Nanobody substitutions against a Myxococcota DjlA domain protein

The target is a co-chaperone DjlA N-terminal domain-containing protein from Myxococcota.

Target sequence: MQHPSVNDPARHAEIGLCVLLAVADGDISEGEIGALSSRLGSLVGDEVPAIALGAIVESEISKMSALGPDRYVRTLVDRLPRARRQAALRGALVVAFADGLAPEEERMFRDVAIELGIEGPTADTMLDEVRGGVPGPPSV

Starting nanobody, numbered sequentially along the chain: EVQLVESGGGLVQTGDSLRLSCAASGSLRYLIIMAWFRQAPGKQRELVARVYSSGRTKYADFAKVRFTISRDTAKQTVYLQMSSLRPEDTAVYYCAVRILINTYWGQGTQVTVSS

This is the structural model for those sequences.
Amino acid sequence: MQHPSVNDPARHAEIGLCVLLAVADGDISEGEIGALSSRLGSLVGDEVPAIALGAIVESEISKMSALGPDRYVRTLVDRLPRARRQAALRGALVVAFADGLAPEEERMFRDVAIELGIEGPTADTMLDEVRGGVPGPPSV
Amino acid sequence: EVQLVESGGGLVQTGDSLRLSCAASGSLRYLIIMAWFRQAPGKQRELVARVYSSGRTKYADFAKVRFTISRDTAKQTVYLQMSSLRPEDTAVYYCAVRILINTYWGQGTQVTVSS
Repeated sequence: MQHPSVNDPARHAEIGLCVLLAVADGDISEGEIGALSSRLGSLVGDEVPAIALGAIVESEISKMSALGPDRYVRTLVDRLPRARRQAALRGALVVAFADGLAPEEERMFRDVAIELGIEGPTADTMLDEVRGGVPGPPSV
Repeated sequence: EVQLVESGGGLVQTGDSLRLSCAASGSLRYLIIMAWFRQAPGKQRELVARVYSSGRTKYADFAKVRFTISRDTAKQTVYLQMSSLRPEDTAVYYCAVRILINTYWGQGTQVTVSS
């Protein structure tokens, strides 16, 4: 019997958001997949065994390649109930910030925030909280 | 659908300069990287330089001093300025763009450097 979180579409979409941010810096390699899976352990805690986490990451990468960017992002949106979207995106941002947030990752974060229906000022606040600083001017 | 149109290759002499251009068009949403690769006869295709959507650049060691990659965002065109060309730079030069995890390739432009 699989752990319940392994089959949760919203959990897979949260992992997919992390993959999307990681891909945005243009580097996806076997070593980077391994490092991503390790960082995702902190996001999902004990709910998803490490070996299952790697398989979920590979599955999301396959979907991204097969569907293309627009359709893949739509699947992320469809799998995330509105009430979970801010928390999901915030979790993905925390994982991305662990290694420093590249400008390409910030751009992807803002684009996905729009697709999730998260307003610019709210996205700015998320970025400021992860950076631990004073919020910057609102972006609209 | 993504289309890449390369230009600027040709036959030159050792020490000459060339500028390669690659115009990208089509579905460029979520474009992350524009890059130049090269492939000499009998060798594997190798990265020359890349420019990220942010403007950051990365170069292969052999290209760091002699080559400059740049991008015109308005035209979605990437350039490779090559100077002090040597016979070992002879190759087919390929434009590439990365959109999320998918890479799209141009048809290539031949650069031949005579001694």

All structures and binding effects described here are predictions, not measurements.

Trial 1. Tyr52Arg/Lys58Glu/Asn102Trp alters two binder loops. In CDR2, Tyr52 rests against target Glu104 and Lys58 forms a salt bridge with target Asp27; in CDR3, Asn102 hydrogen-bonds to target Ser65. In the predictions, the combination appears to compromise binding severely relative to the starting design, which serves as the reference. No reliable pose emerges, though repulsion between the new glutamate and Asp27 may contribute.

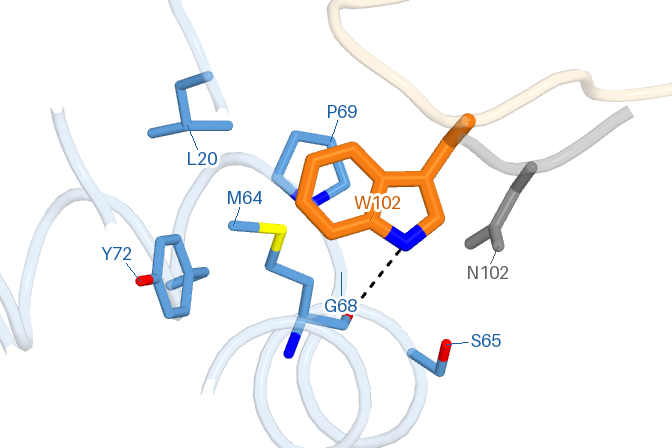
Asn102Trp, with the old side chain gray, the new one orange, and target residues including Met64, Ser65 and Pro69 blue. In every panel, a dashed line is a polar contact in that particular model; the text goes by what most predictions agree on, which may be fewer bonds.

Trial 2. Tyr30Leu/Tyr52Leu replaces two aromatic residues: Tyr30 of CDR1, lying against target Pro69, Val73 and Met108, and Tyr52, against target Glu104. Predicted binding strength is far lower than for the reference. The variant cannot be placed with confidence, but leucine may cover these surfaces less well than a broad ring.

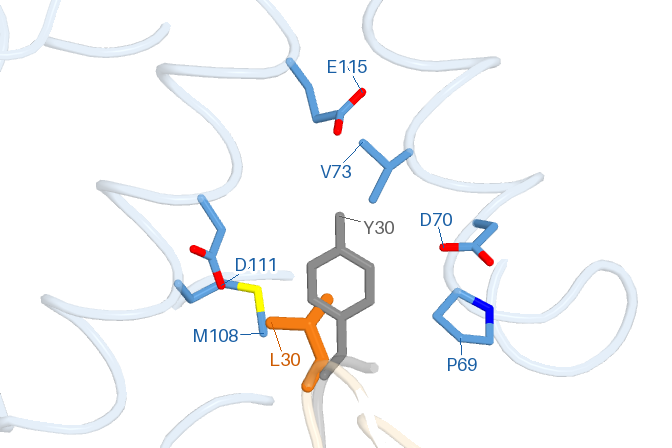
Tyr30Leu, overlaid on the reference pose, with target Pro69, Val73 and Met108.

Trial 3. Ile32Val/Arg98Asp/Leu100Asp shortens a CDR1 residue touching target Ala24 and introduces two acids into CDR3. There, Arg98 hydrogen-bonds to the backbone of target Gly26, and Leu100 sits among target Leu20, Met64, Pro69 and Met108. The modelled association is much weaker than in the reference. The new contacts are uncertain; burying a carboxylate in the hydrophobic site of Leu100 is a likely cost.

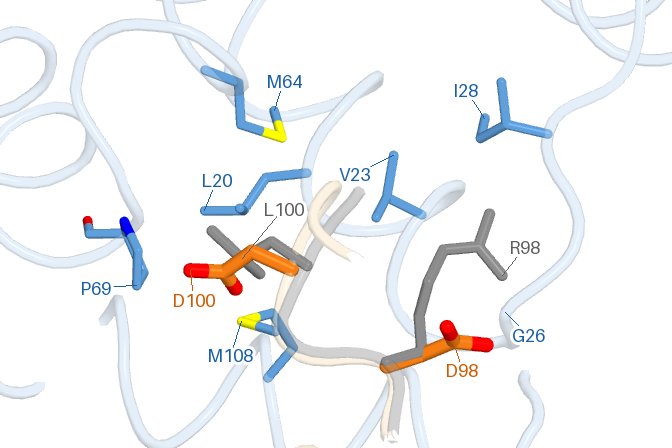
Leu100Asp and Arg98Asp, overlaid on the reference pose, with target Leu20, Gly26, Met64 and Met108.

Trial 4. Ile33Leu/Tyr52His/Ser54Ala changes Ile33, which grazes target Gly26, and two neighbours of target Glu104. Of these, Ser54 hydrogen-bonds to the glutamate and also touches target Pro103. The set is predicted to reduce affinity compared with the reference. No dependable pose results, but the missing serine hydroxyl is one plausible cause.

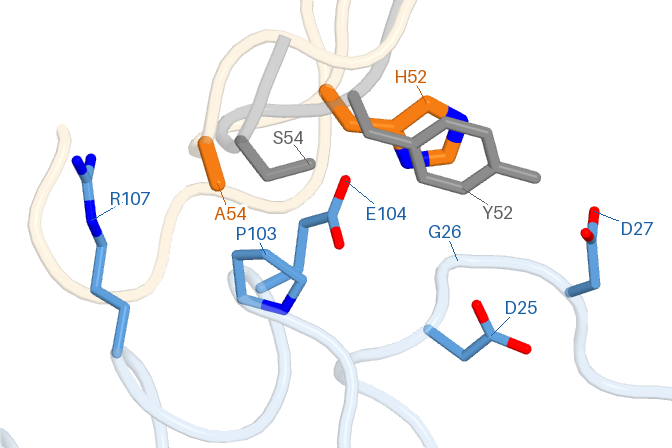
Ser54Ala and Tyr52His with target Pro103 and Glu104.

Trial 5. Ser53Pro replaces a CDR2 serine that hydrogen-bonds to target Arg107. Binding is expected to be weaker than the reference's. The bound geometry is unresolved. Proline lacks both the hydroxyl and the backbone NH, and it may also distort the loop.

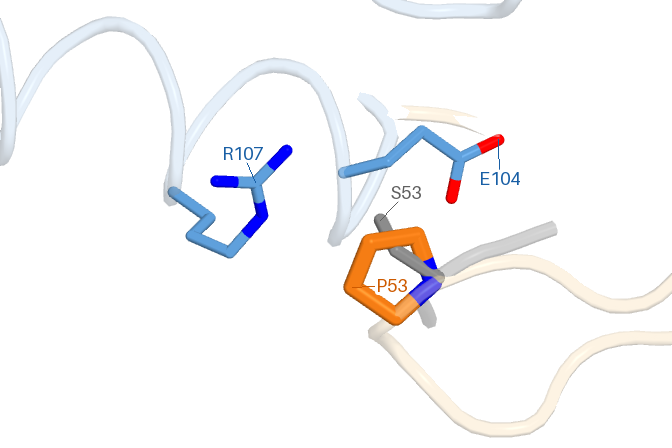
Ser53Pro with target Glu104 and Arg107.

Trial 6. Ile32Lys/Ser53Asp puts charges where the binder meets target Ala24 and Arg107, respectively. By computation, the pair appears to impair binding greatly. No trustworthy pose shows whether the aspartate reaches Arg107, and lysine probably suits the small nonpolar Ala24 contact poorly.

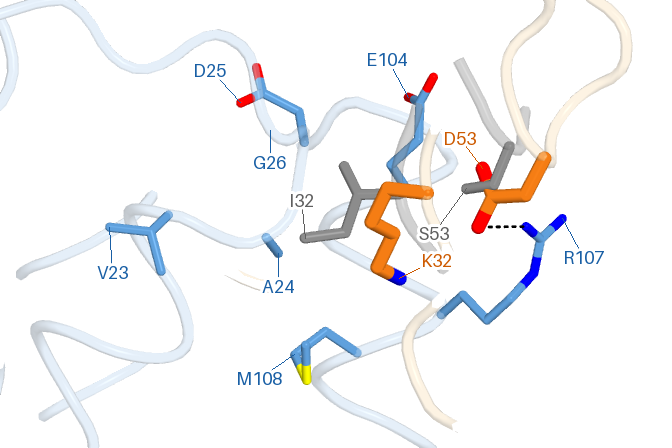
Ile32Lys and Ser53Asp with target Ala24, Glu104 and Arg107.

Trial 7. Arg29Lys exchanges the CDR1 residue that forms a salt bridge with target Glu115. Predicted binding strength is higher than for the reference, and the variant takes its place. Lysine makes the same salt bridge, so the contacts do not explain the gain.

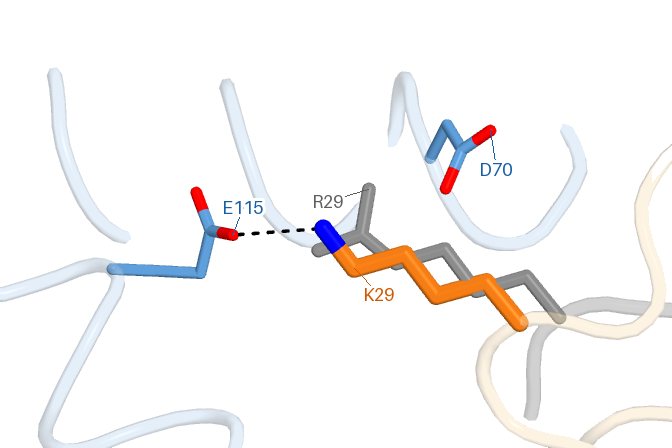
Arg29Lys with target Asp70 and Glu115.

Trial 8. Ile32Arg/Ser53His/Asn102Gly involves all three loops. Ile32 touches target Ala24, Ser53 now only brushes target Glu104 and Arg107, and Asn102 hydrogen-bonds to target Ser65. The modelled association is far weaker than in the reference, with no well-defined pose. Crowding by arginine and loss of the asparagine side chain could both contribute.

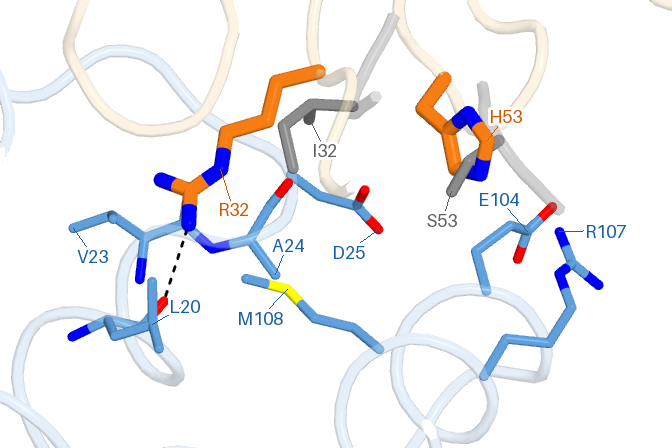
Ile32Arg and Ser53His with target Ala24, Glu104 and Arg107.

Trial 9. Tyr30Phe/Ile32Val removes the hydroxyl from a ring contacting target Pro69, Asp70, Val73 and Met108, and trims the side chain on target Ala24. The pair is predicted to leave affinity about unchanged, and the reference stands. Phe30 trades Pro69 and Asp70 for target Asp111 and Glu115, while Val32 still reaches Ala24, suggesting an even exchange.

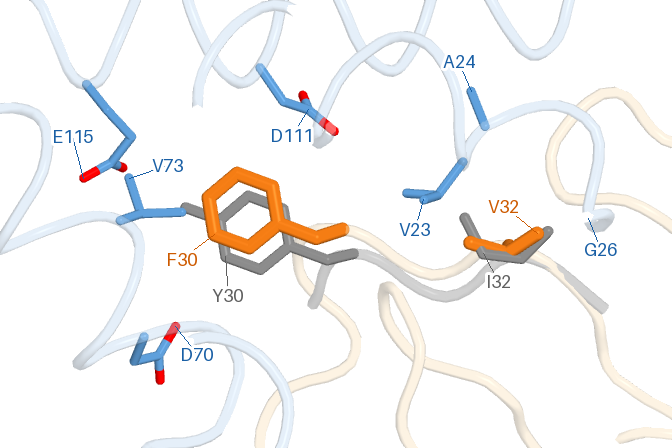
Tyr30Phe and Ile32Val with target Ala24, Val73, Asp111 and Glu115.

Trial 10. Lys29Arg/Tyr30Phe/Ile33Ala alters three CDR1 contacts: the salt bridge to target Glu115, the ring beside target Val73 and Met108, and Ile33, now resting on target Gly26. Binding is expected to be weaker than the reference's. Arg29 pairs with target Asp70 as well as Glu115, and Phe30 packs broadly, but Ala33 makes no lasting contact. That loss, or the reversal of Arg29Lys, may outweigh the added contacts.

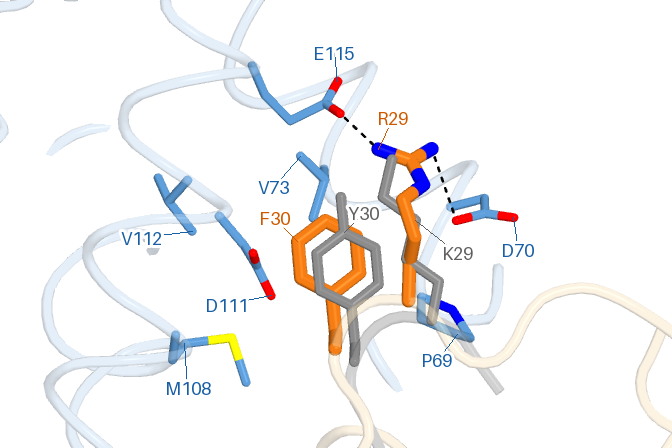
Tyr30Phe and Lys29Arg with target Asp70, Val73, Met108 and Glu115.

Trial 11. Tyr30Phe/Ser53Asn/Ile101Leu combines the same ring change with substitutions at Ser53, skimming target Glu104 and Arg107, and at Ile101 of CDR3, against target Val23, Ile61, Met64 and Ser65. In the predictions, the set appears to boost binding, and it becomes the reference. Phe30 sits as in trial 9, Asn53 packs against Glu104 and Arg107, and Leu101 exchanges Ser65 for target Glu30. Binder Ile32 leaves target Ala24 for Val23, which binder Leu100 also gains. Closer packing around Val23 may help, although no substitution is isolated.

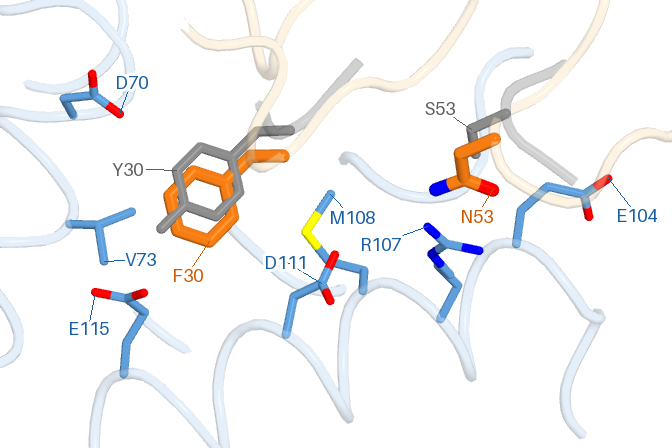
Tyr30Phe and Ser53Asn with target Val73, Glu104, Arg107 and Met108.

Trial 12. Ile32Val/Ile33Phe shrinks the binder residue on target Val23 and enlarges its neighbour on target Gly26. Computed binding strength is higher than for the reference, and both substitutions are carried forward. Val32 meets target Ala24, and Phe33 keeps Gly26. Binder Phe30, Tyr52 and Leu101 gain target Val112, Asp25 and Ser65, respectively, while Tyr52 loses a hydrogen bond to target Asp27 and Leu100 leaves Val23. The benefit may come from this wider resettling.

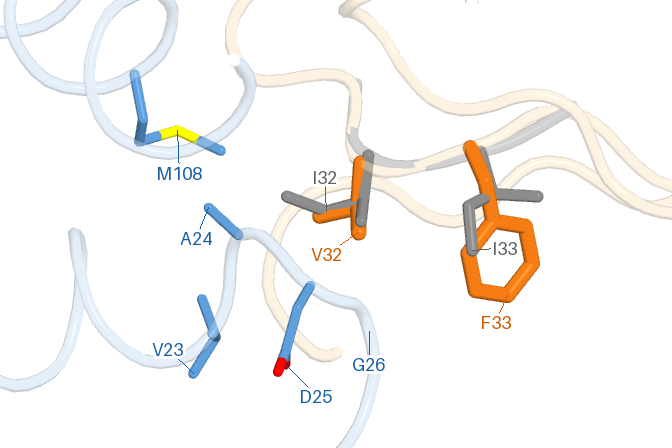
Ile32Val and Ile33Phe with target Val23, Ala24 and Gly26.

Trial 13. Lys29Arg/Asn53Ser/Asn102Thr restores the starting residues facing target Glu115 and the Glu104 and Arg107 pair. It also replaces Asn102, which touches target Pro69 and hydrogen-bonds to the backbone of target Ser65. The modelled association is stronger, making this variant the reference. Arg29 keeps the salt bridge, Ser53 makes only glancing contact, and Thr102 retains Pro69 without the hydrogen bond. Binder Phe30 gains target Leu20 and a backbone hydrogen bond to target Asp111. These gains may offset the withdrawal of Val32, Phe33 and Leu101 from target Ala24, Gly26 and Ile61, respectively.

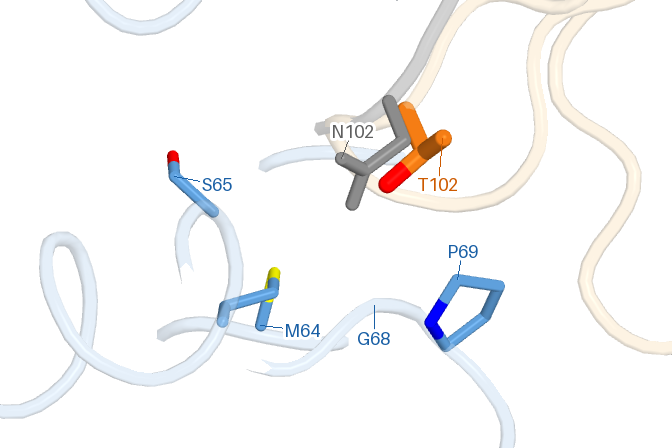
Asn102Thr with target Ser65 and Pro69.

Trial 14. Tyr52Asn/Ser53Trp/Arg98Pro removes the ring on target Asp25 and Glu104, enlarges the serine near target Arg107, and replaces the arginine bonded to the target's Gly26 backbone. The set is predicted to reduce affinity sharply compared with the reference. Without a credible pose, lost contacts, crowding by tryptophan and strain from proline all remain possible causes.

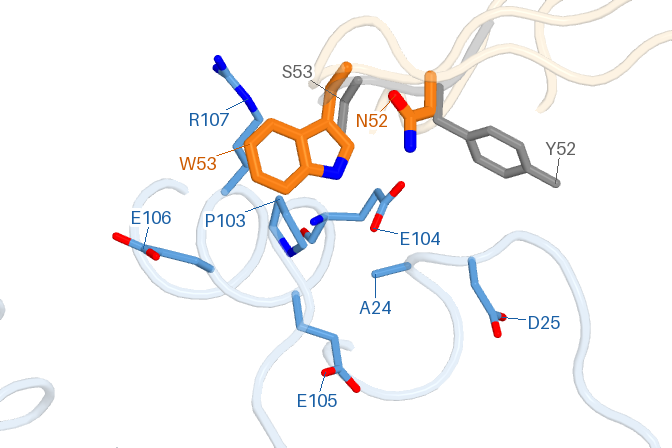
Ser53Trp and Tyr52Asn, overlaid on the reference pose, with target Asp25, Glu104 and Arg107.

Trial 15. Val32Ile adds one methylene to a binder residue now lying against target Asp25. Binding is expected to be much weaker than the reference's. Ile32 contacts target Ala24 instead, and binder Tyr52 also loses Asp25. The extra bulk probably disturbs the shared fit of the two loops. Isoleucine is accommodated in earlier references, so the preference seems to depend on its surroundings.

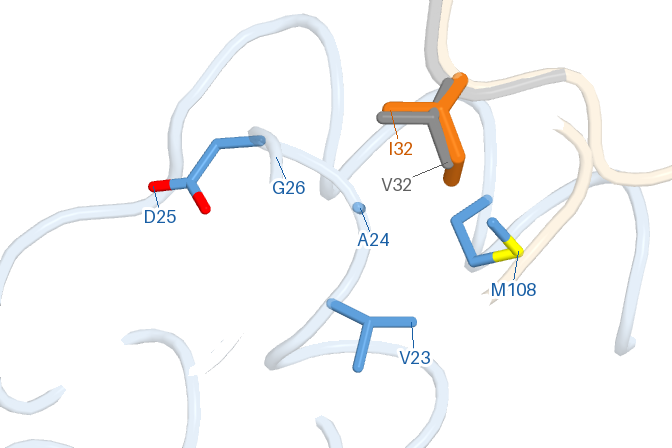
Val32Ile with target Ala24 and Asp25.

Trial 16. Phe30Trp/Leu31Phe/Thr102Asn enlarges the ring lodged among target Leu20, Val73, Met108, Asp111, Val112 and Glu115. It also changes Leu31, which scarcely reaches Met108, and Thr102, on target Pro69. By computation, the combination appears to compromise binding heavily. Trp30 gains Pro69 and a hydrogen bond to target Asp70, but loses Leu20 and the backbone bond to Asp111. Phe31 finds no stable partner, and Asn102 regains the backbone of target Ser65. The larger indole may seat poorly, though its effect cannot be separated from the others.

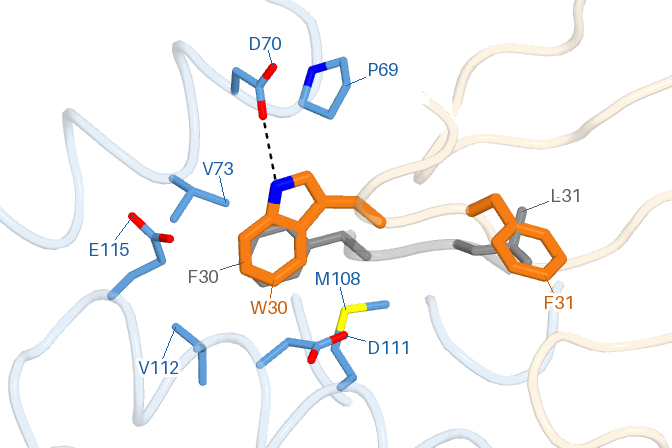
Phe30Trp and Leu31Phe with target Asp70, Val73, Met108 and Asp111.

The best design overall comes from trial 13. It carries Tyr30Phe/Ile32Val/Ile33Phe/Ile101Leu/Asn102Thr and is predicted to bind far more strongly than the starting nanobody, with a confidently modelled interface.

Final sequence: EVQLVESGGGLVQTGDSLRLSCAASGSLRFLVFMAWFRQAPGKQRELVARVYSSGRTKYADFAKVRFTISRDTAKQTVYLQMSSLRPEDTAVYYCAVRILLTTYWGQGTQVTVSS

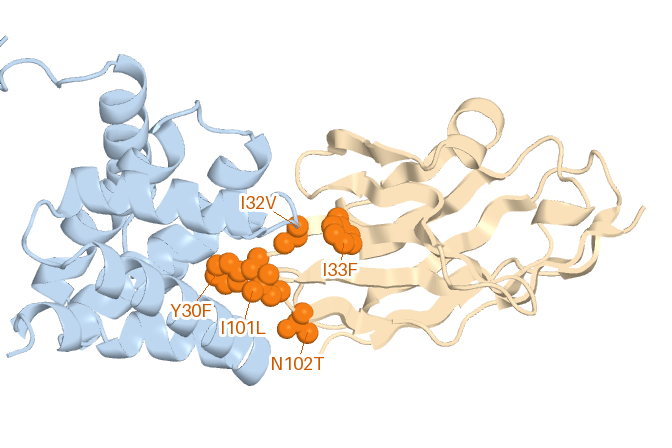
The final complex, with the target pale blue, the binder pale orange and side chains that differ from the start as orange spheres.

The predictions favor a binder with a hydrophobic centre and polar edges. At the centre, binder Phe30 lies against target Leu20, Val73, Met108 and Val112, while the aliphatic Ile99, Leu100 and Leu101 together cover target Leu20, Val23, Met64 and Pro69. Binder position 32 favors a compact valine in the final setting, beside an aromatic Tyr52 on target Asp25 and Glu104.

At the edges, the favored designs keep lysine or arginine at binder position 29 for target Glu115, Ser54 and Arg56 for target Glu104, and Arg98 for the backbone of target Gly26. Small polar residues suit binder positions 53 and 102.

Single substitutions argue against proline at binder position 53 and, in the final design, isoleucine at 32. Combined substitutions suggest, less directly, avoiding charge at 32 or 100, leucine or tryptophan at 30, and the removal of Tyr52 or Arg98.